Scientist: The target is a response regulatory domain-containing protein from Pseudomonas: MINKALRIMIADPEHAQRLRLERDLNRQGYYAIAPVPSLSDLLNLVEYGDRGFDLVLMNASLAGTEGFNLDDFCRDHSSVGQVFIYDLPPQQLTIQSAKIDDRLVFSAVQLPEAASIRRLAHKADLSRLSVIS

The starting antibody Fv, numbered sequentially along each chain, is: VH: EVQLVQSGAELKKPGESLKISCKASGYNFTNFLIVWVRQMPGEGLEWMGSILTDNSQTRYSLSFEGRVTFSVDKSTTTAYLQWSSLKVSDSAIYYCARASQYSPRQYYFDPWGQGTLVTVSS VL: DIVMTQSPSSLSASVGDRVTITCRASQSIGDYLNWYQQKPGKAPKVLIYAASRLQSGIPSRFSGSGSGSHFTLTISSLQPEDFATYYCQEYKRRFTSTFGQGTKVEIK

Backbone model:
């Protein structure tokens, strides 16, 4: 069923998009939400949590910032479960097809839909149980 | 093309204040941090601290906390290292360097400035 | 605080020699370790990052190995331009760092 204890970060520079995603998650019973507008805030929060984050919804604009490496981020933060990168330009989807990290999911959709968020939350929950056990 | 250019050598007396500069070019200044490293004559490298260029947060080495101040000016892409009261023991070469802000495994210092020689003598 | 100890403090070697420099951390730092080269009067230059990753533009005769608390820099065949001082650097905690005391490699 729904694990209401899942810790979910929303990393998006657009306030309206963060608010919409948080409301969609709240309607689905997820209330442990950390919306952040920047990579600096994202990285600060990932370092301070006891458990980190089970799911990160990240706008591609942040993921593509000069000097940021997604593979290093995933390797360095094992306490981060699933990472969903959205609003990715379609030509970058072709390049990303060579990614090998199971935790990364890439999408060209402008904002994730409720069904996609539910699937990602379920996948994150299964991954959290594997890491704990 | 990515480079850090430091201000020139300084000859000062004990008790004087000093502010040295590190001008960055060729990259997006706020996407990387600036570090300061001291090298005393004939000695090794000492990390003095780091400053986050987007929000001016600082991390000082215990050896330097309270003894120096870091600052940045985003409009001129320049970082500063500052003493309120110099001592003879502050005589050294001071380097600035760029480091990764968003990629922890690439937290190495590249490029470095050319160094600023500070000589403090009575 | 993490203490980084290099050995040896200095060594003498000939062109063509294999040179090994070690670095020990006072606690485990995973693979968060860099190696730098510094020539007299010059700023340091990064050779290796993340313990074993060769920086772009650095010759393949340089290699790094190790994890946890014991690390090695190897120069497989020493060249005239390799006579310098070498430093290890840990960066386990974000935005912090400690250098080793350095190893001077001199011509024999």
């Amino acid at each position: 069923m729904i694990n209401k204890a899942l810790r979910i970060m929303i990393a998006d520079p657009e306030h309206a998009q963060r608010l919409r995603l948080e409301r969609d998650l709240n309607r689905q019973g997820y209330y442990a939400i950390a919306p952040v507008p920047s990579l600096s805030d994202l990285l600060n929060l990932v370092e301070y949590g006891d458990r980190g984050f089970d799911l990160v919804l990240m706008n591609a604009s942040l993921a593509g910032t000069e000097g940021f490496n997604l593979d290093d981020f995933c390797r360095d933060h094992s306490s981060v479960g699933q990472v969903f990168i959205y609003d990715l330009p379609p030509q970058q989807l072709t390049i990303q097809s060579a990614k090998i990290d199971d935790r990364l999911v890439f999408s060209a959709v402008q904002l994730p839909e409720a069904a996609s968020i539910r699937r990602l939350a379920h996948k994150a929950d299964l991954s959290r149980l594997s890491v704990i056990s | 093309e990515v480079q850090l250019v430091q201000s020139g050598a300084e000859l000062k007396k004990p008790g004087e204040s000093l502010k040295i500069s590190c001008k960055a070019s060729g990259y997006n200044f706020t996407n990387f941090l600036i570090v300061w490293v001291r090298q005393m004559p004939g000695e090794g490298l000492e990390w003095m601290g780091s400053i986050l260029t987007d929000n001016s947060q600082t991390r000082y080495s215990l050896s330097f906390e309270g003894r120096v101040t870091f600052s940045v000016d985003k409009s001129t892409t320049t970082a500063y290292l500052q003493w309120s009261s110099l001592k003879v023991s502050d005589s050294a070469i001071y380097y600035c360097a760029r480091a990764s802000q968003y990629s922890p495994r690439q937290y190495y210092f590249d490029p470095w400035g050319q160094g600023t020689l500070v000589t403090v003598s009575s | 605080d993490i203490v980084m100890t290099q050995s040896p403090s200095s060594l003498s070697a000939s062109v063509g020699d294999r040179v090994t420099i070690t670095c020990r951390a006072s606690q485990s730092i995973g693979d968060y370790l860099n190696w730098y080269q510094q020539k007299p009067g010059k700023a340091p230059k990064v050779l290796i990052y993340a313990a074993s990753r060769l920086q772009s533009g650095i010759p393949s005769r340089f290699s790094g190995s190790g994890s946890g608390s014991h690390f090695t820099l190897t120069i497989s065949s020493l060249q005239p331009e390799d006579f310098a001082t070498y430093y290890c650097q840990e960066y386990k905690r974000r935005f912090t760092s400690t250098f080793g005391q350095g190893t001077k490699v001199e011509i024999k």

Colleague: Every structure and outcome here is computed by a prediction model, and no binding has been measured.

Scientist: VH Arg105 lies against target Asp72, Arg75 and Asp76, salt-bridging the last. VL Arg94 touches target Leu43 and salt-bridges Glu47. Is VH p.Arg105Glu with VL p.Arg94Leu deleterious to binding?

Colleague: Yes, it is predicted to be deleterious, and no reliable pose emerges. Glutamate may repel the aspartates, though either change could be responsible. The starting design remains the current lead.

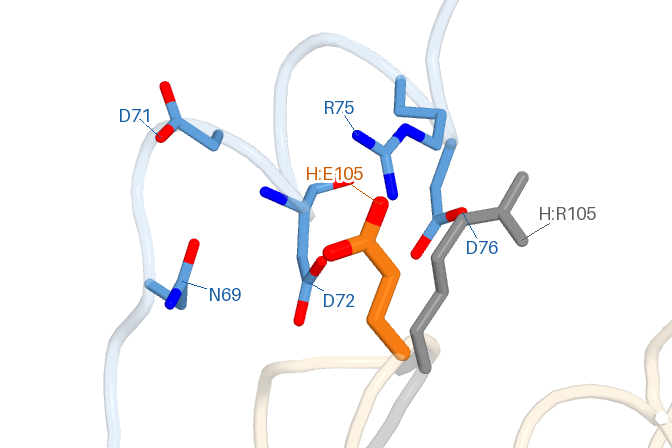
VH p.Arg105Glu overlaid on the earlier pose, with the old side chain gray, the new one orange, and target Asn69, Asp71, Asp72, Arg75 and Asp76 blue. Each close-up shows one of several predicted models, with close polar atoms joined by dashes; the description keeps to bonds found in a majority of the models.

Scientist: VH Ser100 grazes target Gly67, and VH Tyr102 nestles against Leu39, Leu43, Thr65 and Phe68. Could you tell me whether VH p.Ser100Thr with VH p.Tyr102Arg improves affinity?

Colleague: No, predicted affinity drops. The binder's placement is uncertain. A charge may suit that largely hydrophobic patch poorly, but the threonine could also contribute.

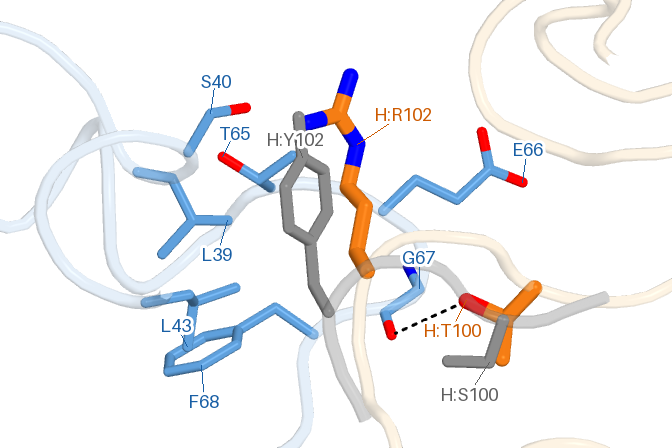
VH p.Tyr102Arg and p.Ser100Thr, with target residues including Leu39, Leu43, Gly67 and Phe68.

Scientist: VH Gln106 brushes target Asn69 and Asp72, while VL Lys92 makes no lasting contact. Would VH p.Gln106Asn with VL p.Lys92Tyr compromise the binder's hold?

Colleague: Yes, the modelled hold weakens. There is no dependable pose, and the sparse original contacts don't explain the loss.

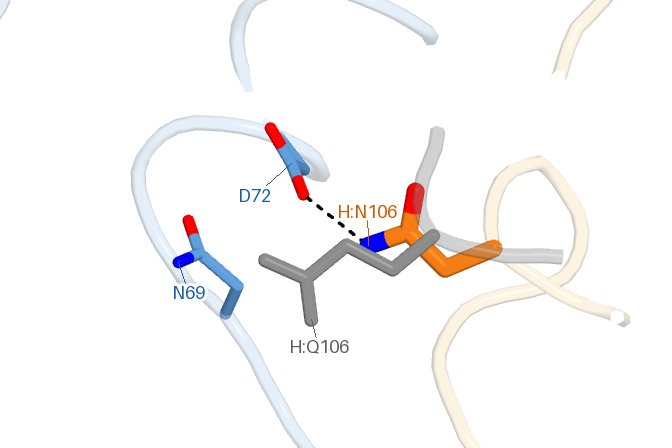
VH p.Gln106Asn with target Asn69 and Asp72.

Scientist: VH Pro104, in CDR-H3, rests against target Asp76. Hypothetically, would VH p.Pro104Arg make binding worse or better?

Colleague: Better, by prediction, so this variant becomes the current lead. Arginine only skims Asp76, so direct contact doesn't explain it. Positive charge near an acidic surface may help, as may freeing the backbone from proline's ring.

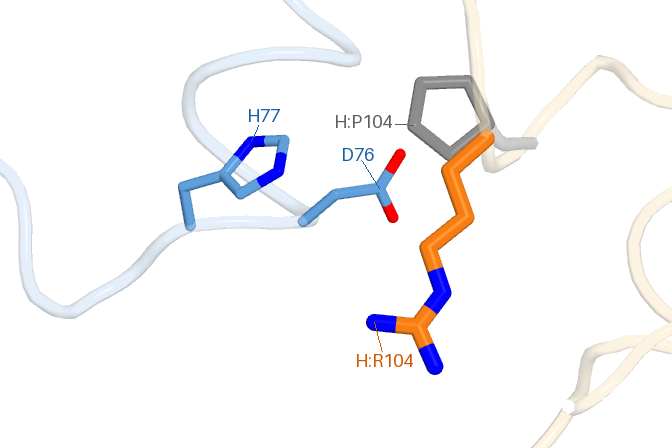
VH p.Pro104Arg with target Asp76 and His77.

Scientist: VH Phe109, later in that loop, has no consistent target contact. Does VH p.Phe109Leu sacrifice binding strength?

Colleague: No, computed strength is roughly preserved, but the change isn't kept. Leucine makes no steady contact either. VH Ser100 gains a hydrogen bond to the target's Gly67 backbone while VH Gln101 loses one to Ser40, perhaps an even trade.

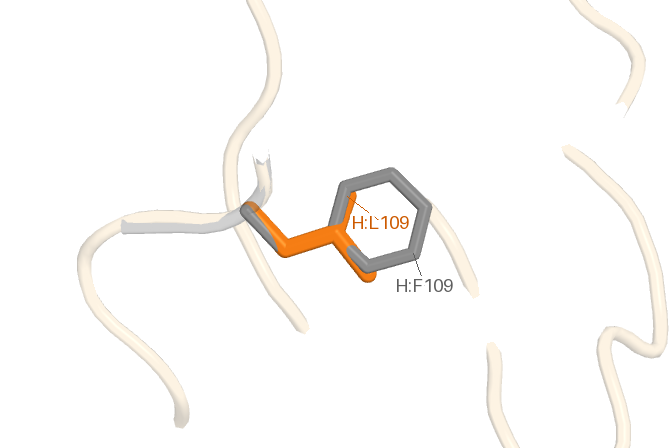
VH p.Phe109Leu, with no target residue near enough to draw.

Scientist: VH Phe32, in CDR-H1, leans on target Glu66 and Gly67. Is VH p.Phe32Leu deleterious?

Colleague: Yes, severely so in the prediction, which finds no trustworthy pose. The flat ring probably fits against this target loop in a way that branched leucine cannot.

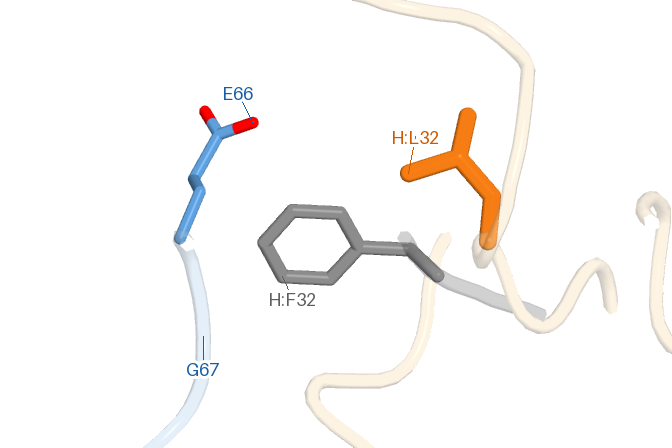
VH p.Phe32Leu overlaid on the earlier pose, with target Glu66 and Gly67.

Scientist: VH Tyr102 covers the target's hydrophobic patch. VH Arg105 now touches target Asp72 and holds Asp76 through a salt bridge and a backbone hydrogen bond. Does VH p.Tyr102Trp with VH p.Arg105Asp improve affinity?

Colleague: No, expected affinity drops sharply, and the contacts are unresolved. Tryptophan may be too bulky, and aspartate may repel the target's acids, but their effects can't be separated.

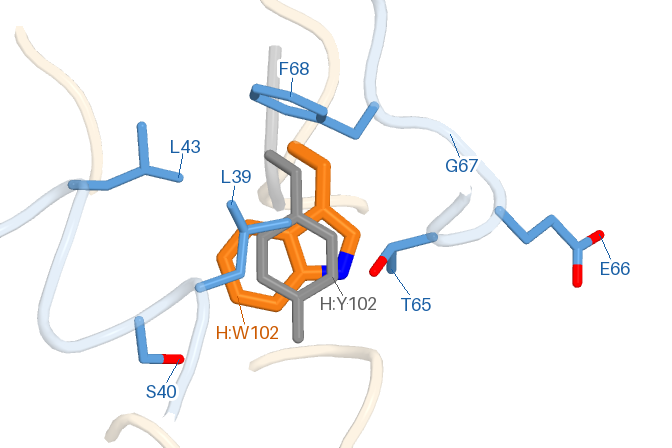
VH p.Tyr102Trp, with target residues including Leu39, Leu43, Thr65 and Phe68.

Scientist: VH Asn28, in CDR-H1, hydrogen-bonds through its backbone to target Glu66. Would VH p.Asn28Tyr, together with VH p.Tyr102Leu at the hydrophobic patch, compromise the hold?

Colleague: Yes, the predicted hold is far weaker, with no settled pose. Hydrophobicity alone may not replace the ring at VH 102, or the new tyrosine may disturb CDR-H1.

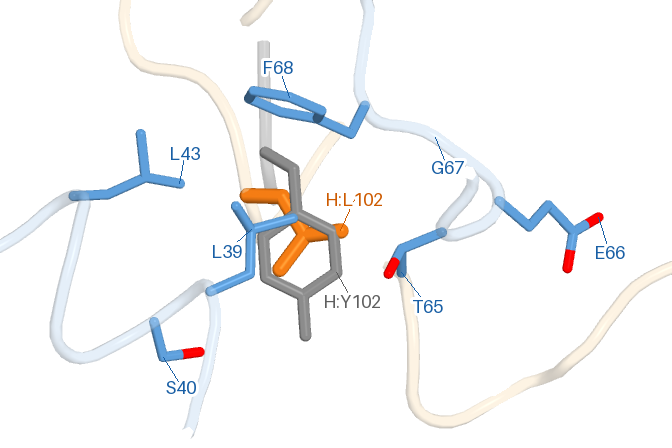
VH p.Tyr102Leu, with target residues including Leu39, Leu43, Thr65 and Phe68.

Scientist: VL Tyr32, in CDR-L1, hydrogen-bonds to target Asp76. Would VL p.Tyr32Ala make binding worse or better?

Colleague: Worse, according to the model. Alanine keeps no stable contact, presumably because it lacks both the reach and the hydroxyl.

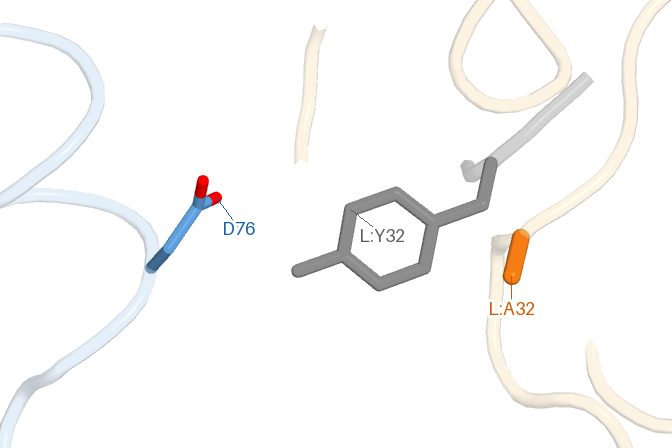
VL p.Tyr32Ala with target Asp76.

Scientist: Next to VH Tyr102 on its patch, VH Ser103 lightly touches target Gly67 and Asp72. Does VH p.Tyr102Met with VH p.Ser103Arg sacrifice strength?

Colleague: Yes, a great deal of predicted strength is lost, and the binder can't be placed reliably. Flexible methionine may pack less well than the ring, or arginine may crowd the target loop.

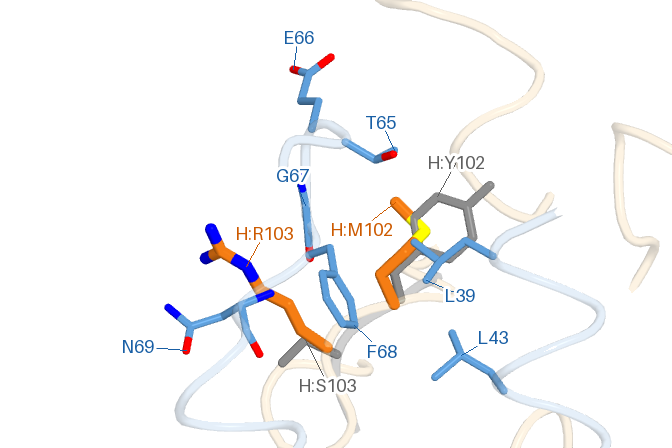
VH p.Tyr102Met and p.Ser103Arg, with target residues including Leu39, Leu43, Gly67 and Phe68.

Scientist: VH Gln106 now hydrogen-bonds to target Asp72. VL Arg53 salt-bridges that aspartate but sits near the target's positive Arg75. Is VH p.Gln106Ser with VL p.Arg53Asn deleterious?

Colleague: No, it is predicted to be about neutral, so the current lead stands. Serine keeps the hydrogen bond, while asparagine merely grazes Arg75. VH Ser103 gains a bond to Asp72, and VH Arg104 replaces VH Arg105 in packing against Asp76. Losing both an attraction and a repulsion may balance out.

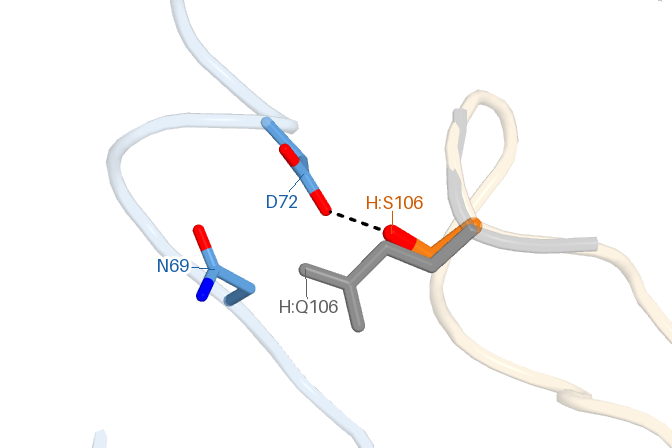
VH p.Gln106Ser with target Asn69 and Asp72.

Scientist: VL Arg94, in CDR-L3, contacts target Leu43 and pairs with Glu47. Can you tell me whether VL p.Arg94Ile improves affinity?

Colleague: No, modelled affinity is about steady, and arginine stays. Isoleucine rests against Glu47, and its backbone hydrogen-bonds to target Tyr48. VH Gln57 and Arg59 gain bonds to target Asn44, with Arg59 also touching Tyr48. These gains may offset losing the salt bridge, VH Phe32's contact with Glu66, and the hydrogen bonds from VH Arg105 and Gln106.

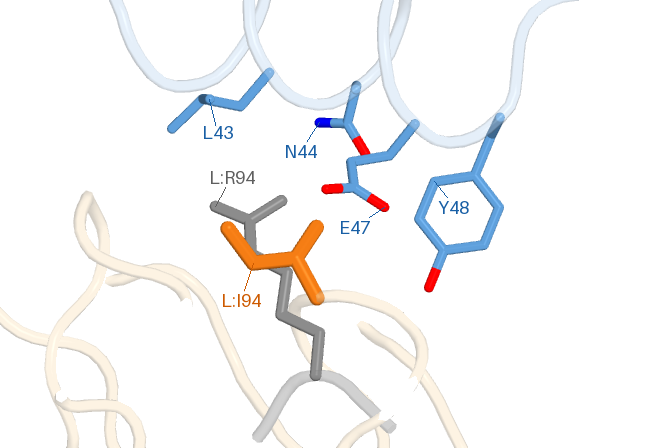
VL p.Arg94Ile with target Leu43, Asn44, Glu47 and Tyr48.

Scientist: VH Asn28 has its backbone bond to target Glu66, and VH Ser103 just reaches Gly67 and Asp72. Would VH p.Asn28Thr with VH p.Ser103Thr compromise the hold?

Colleague: Unlikely; the hold is predicted to tighten greatly, making this the current lead. Thr28 keeps the backbone bond and adds a side-chain bond to Glu66. Thr103 hydrogen-bonds to the backbone of target Gly67 and Asn69, though VH Gln101 loses its bond to Ser40. Threonine's branching may steady each hydroxyl against the target loop, but neither change can be credited alone.

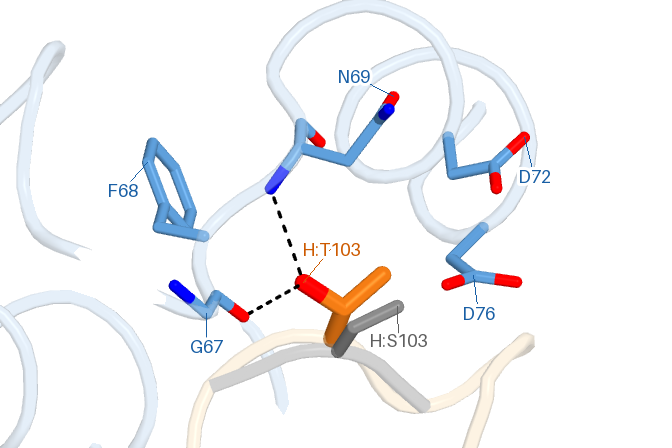
VH p.Ser103Thr with target Gly67, Phe68, Asn69, Asp72 and Asp76.

Scientist: VL Tyr32 now both lies against target Asp76 and hydrogen-bonds to it. Would VL p.Tyr32Val make binding worse or better?

Colleague: Far worse in the prediction, with no convincing pose. Like alanine, valine lacks the ring and hydroxyl that probably secure Asp76.

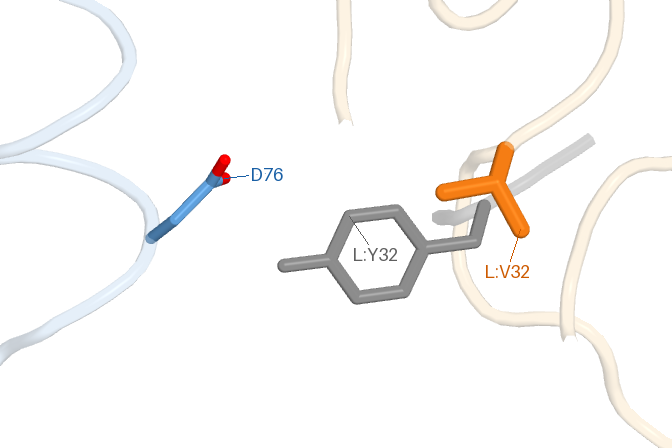
VL p.Tyr32Val with target Asp76.

Scientist: VH Ser100 still makes only glancing contact with target Gly67. Does VH p.Ser100Asp sacrifice strength?

Colleague: Yes, computed strength falls steeply, and the pose is uncertain. That faint contact doesn't explain it. Space may be tight, which would also fit the earlier variant with threonine here, or the acidic target may repel aspartate.

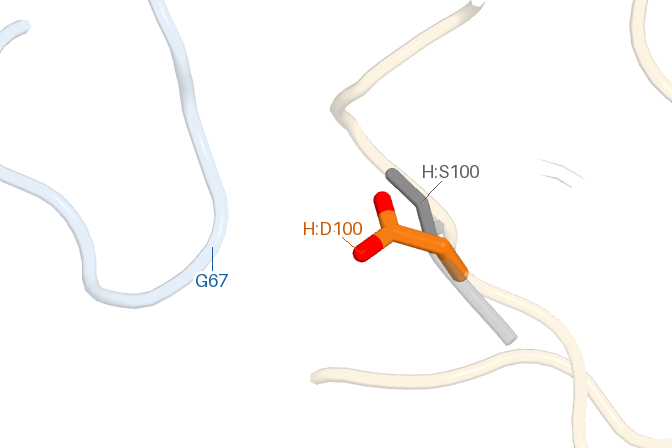
VH p.Ser100Asp with target Gly67.

Scientist: Which design comes out best overall?

Colleague: The one carrying VH p.Asn28Thr, p.Ser103Thr and p.Pro104Arg, predicted to bind far better than the start, with a confidently modelled interface: VH: EVQLVQSGAELKKPGESLKISCKASGYTFTNFLIVWVRQMPGEGLEWMGSILTDNSQTRYSLSFEGRVTFSVDKSTTTAYLQWSSLKVSDSAIYYCARASQYTRRQYYFDPWGQGTLVTVSS VL: DIVMTQSPSSLSASVGDRVTITCRASQSIGDYLNWYQQKPGKAPKVLIYAASRLQSGIPSRFSGSGSGSHFTLTISSLQPEDFATYYCQEYKRRFTSTFGQGTKVEIK

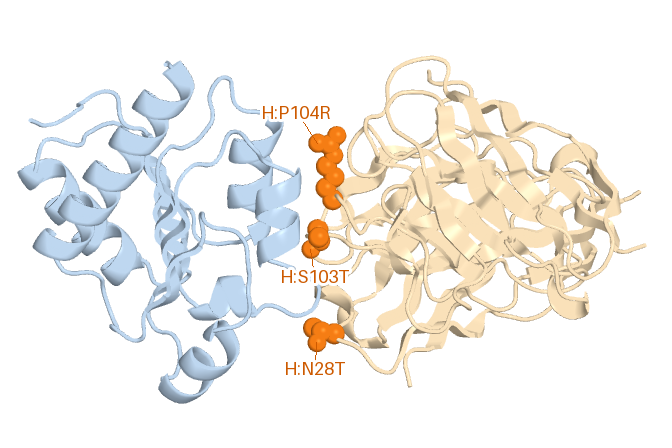
The final complex, with the target pale blue, the binder pale orange and the changed side chains as orange spheres.

Scientist: What does this target want from a binder?

Colleague: The predictions favor threonines at VH 28 and 103, taken together, for hydrogen bonds to the target's Glu66 to Asn69 loop, with aromatic VH Phe32 alongside. Around target Asp72 and Asp76, they favor arginines at VH 104 and 105 and tyrosine at VL 32. VH Tyr102 covers the hydrophobic patch, though evidence for it and VH Arg105 comes only from paired changes. VH 106 and 109 and VL 53 and 94 tolerate some substitutions. The predictions argue against trading the contacting aromatic rings for aliphatic side chains, and against acids at VH 100 and probably VH 105.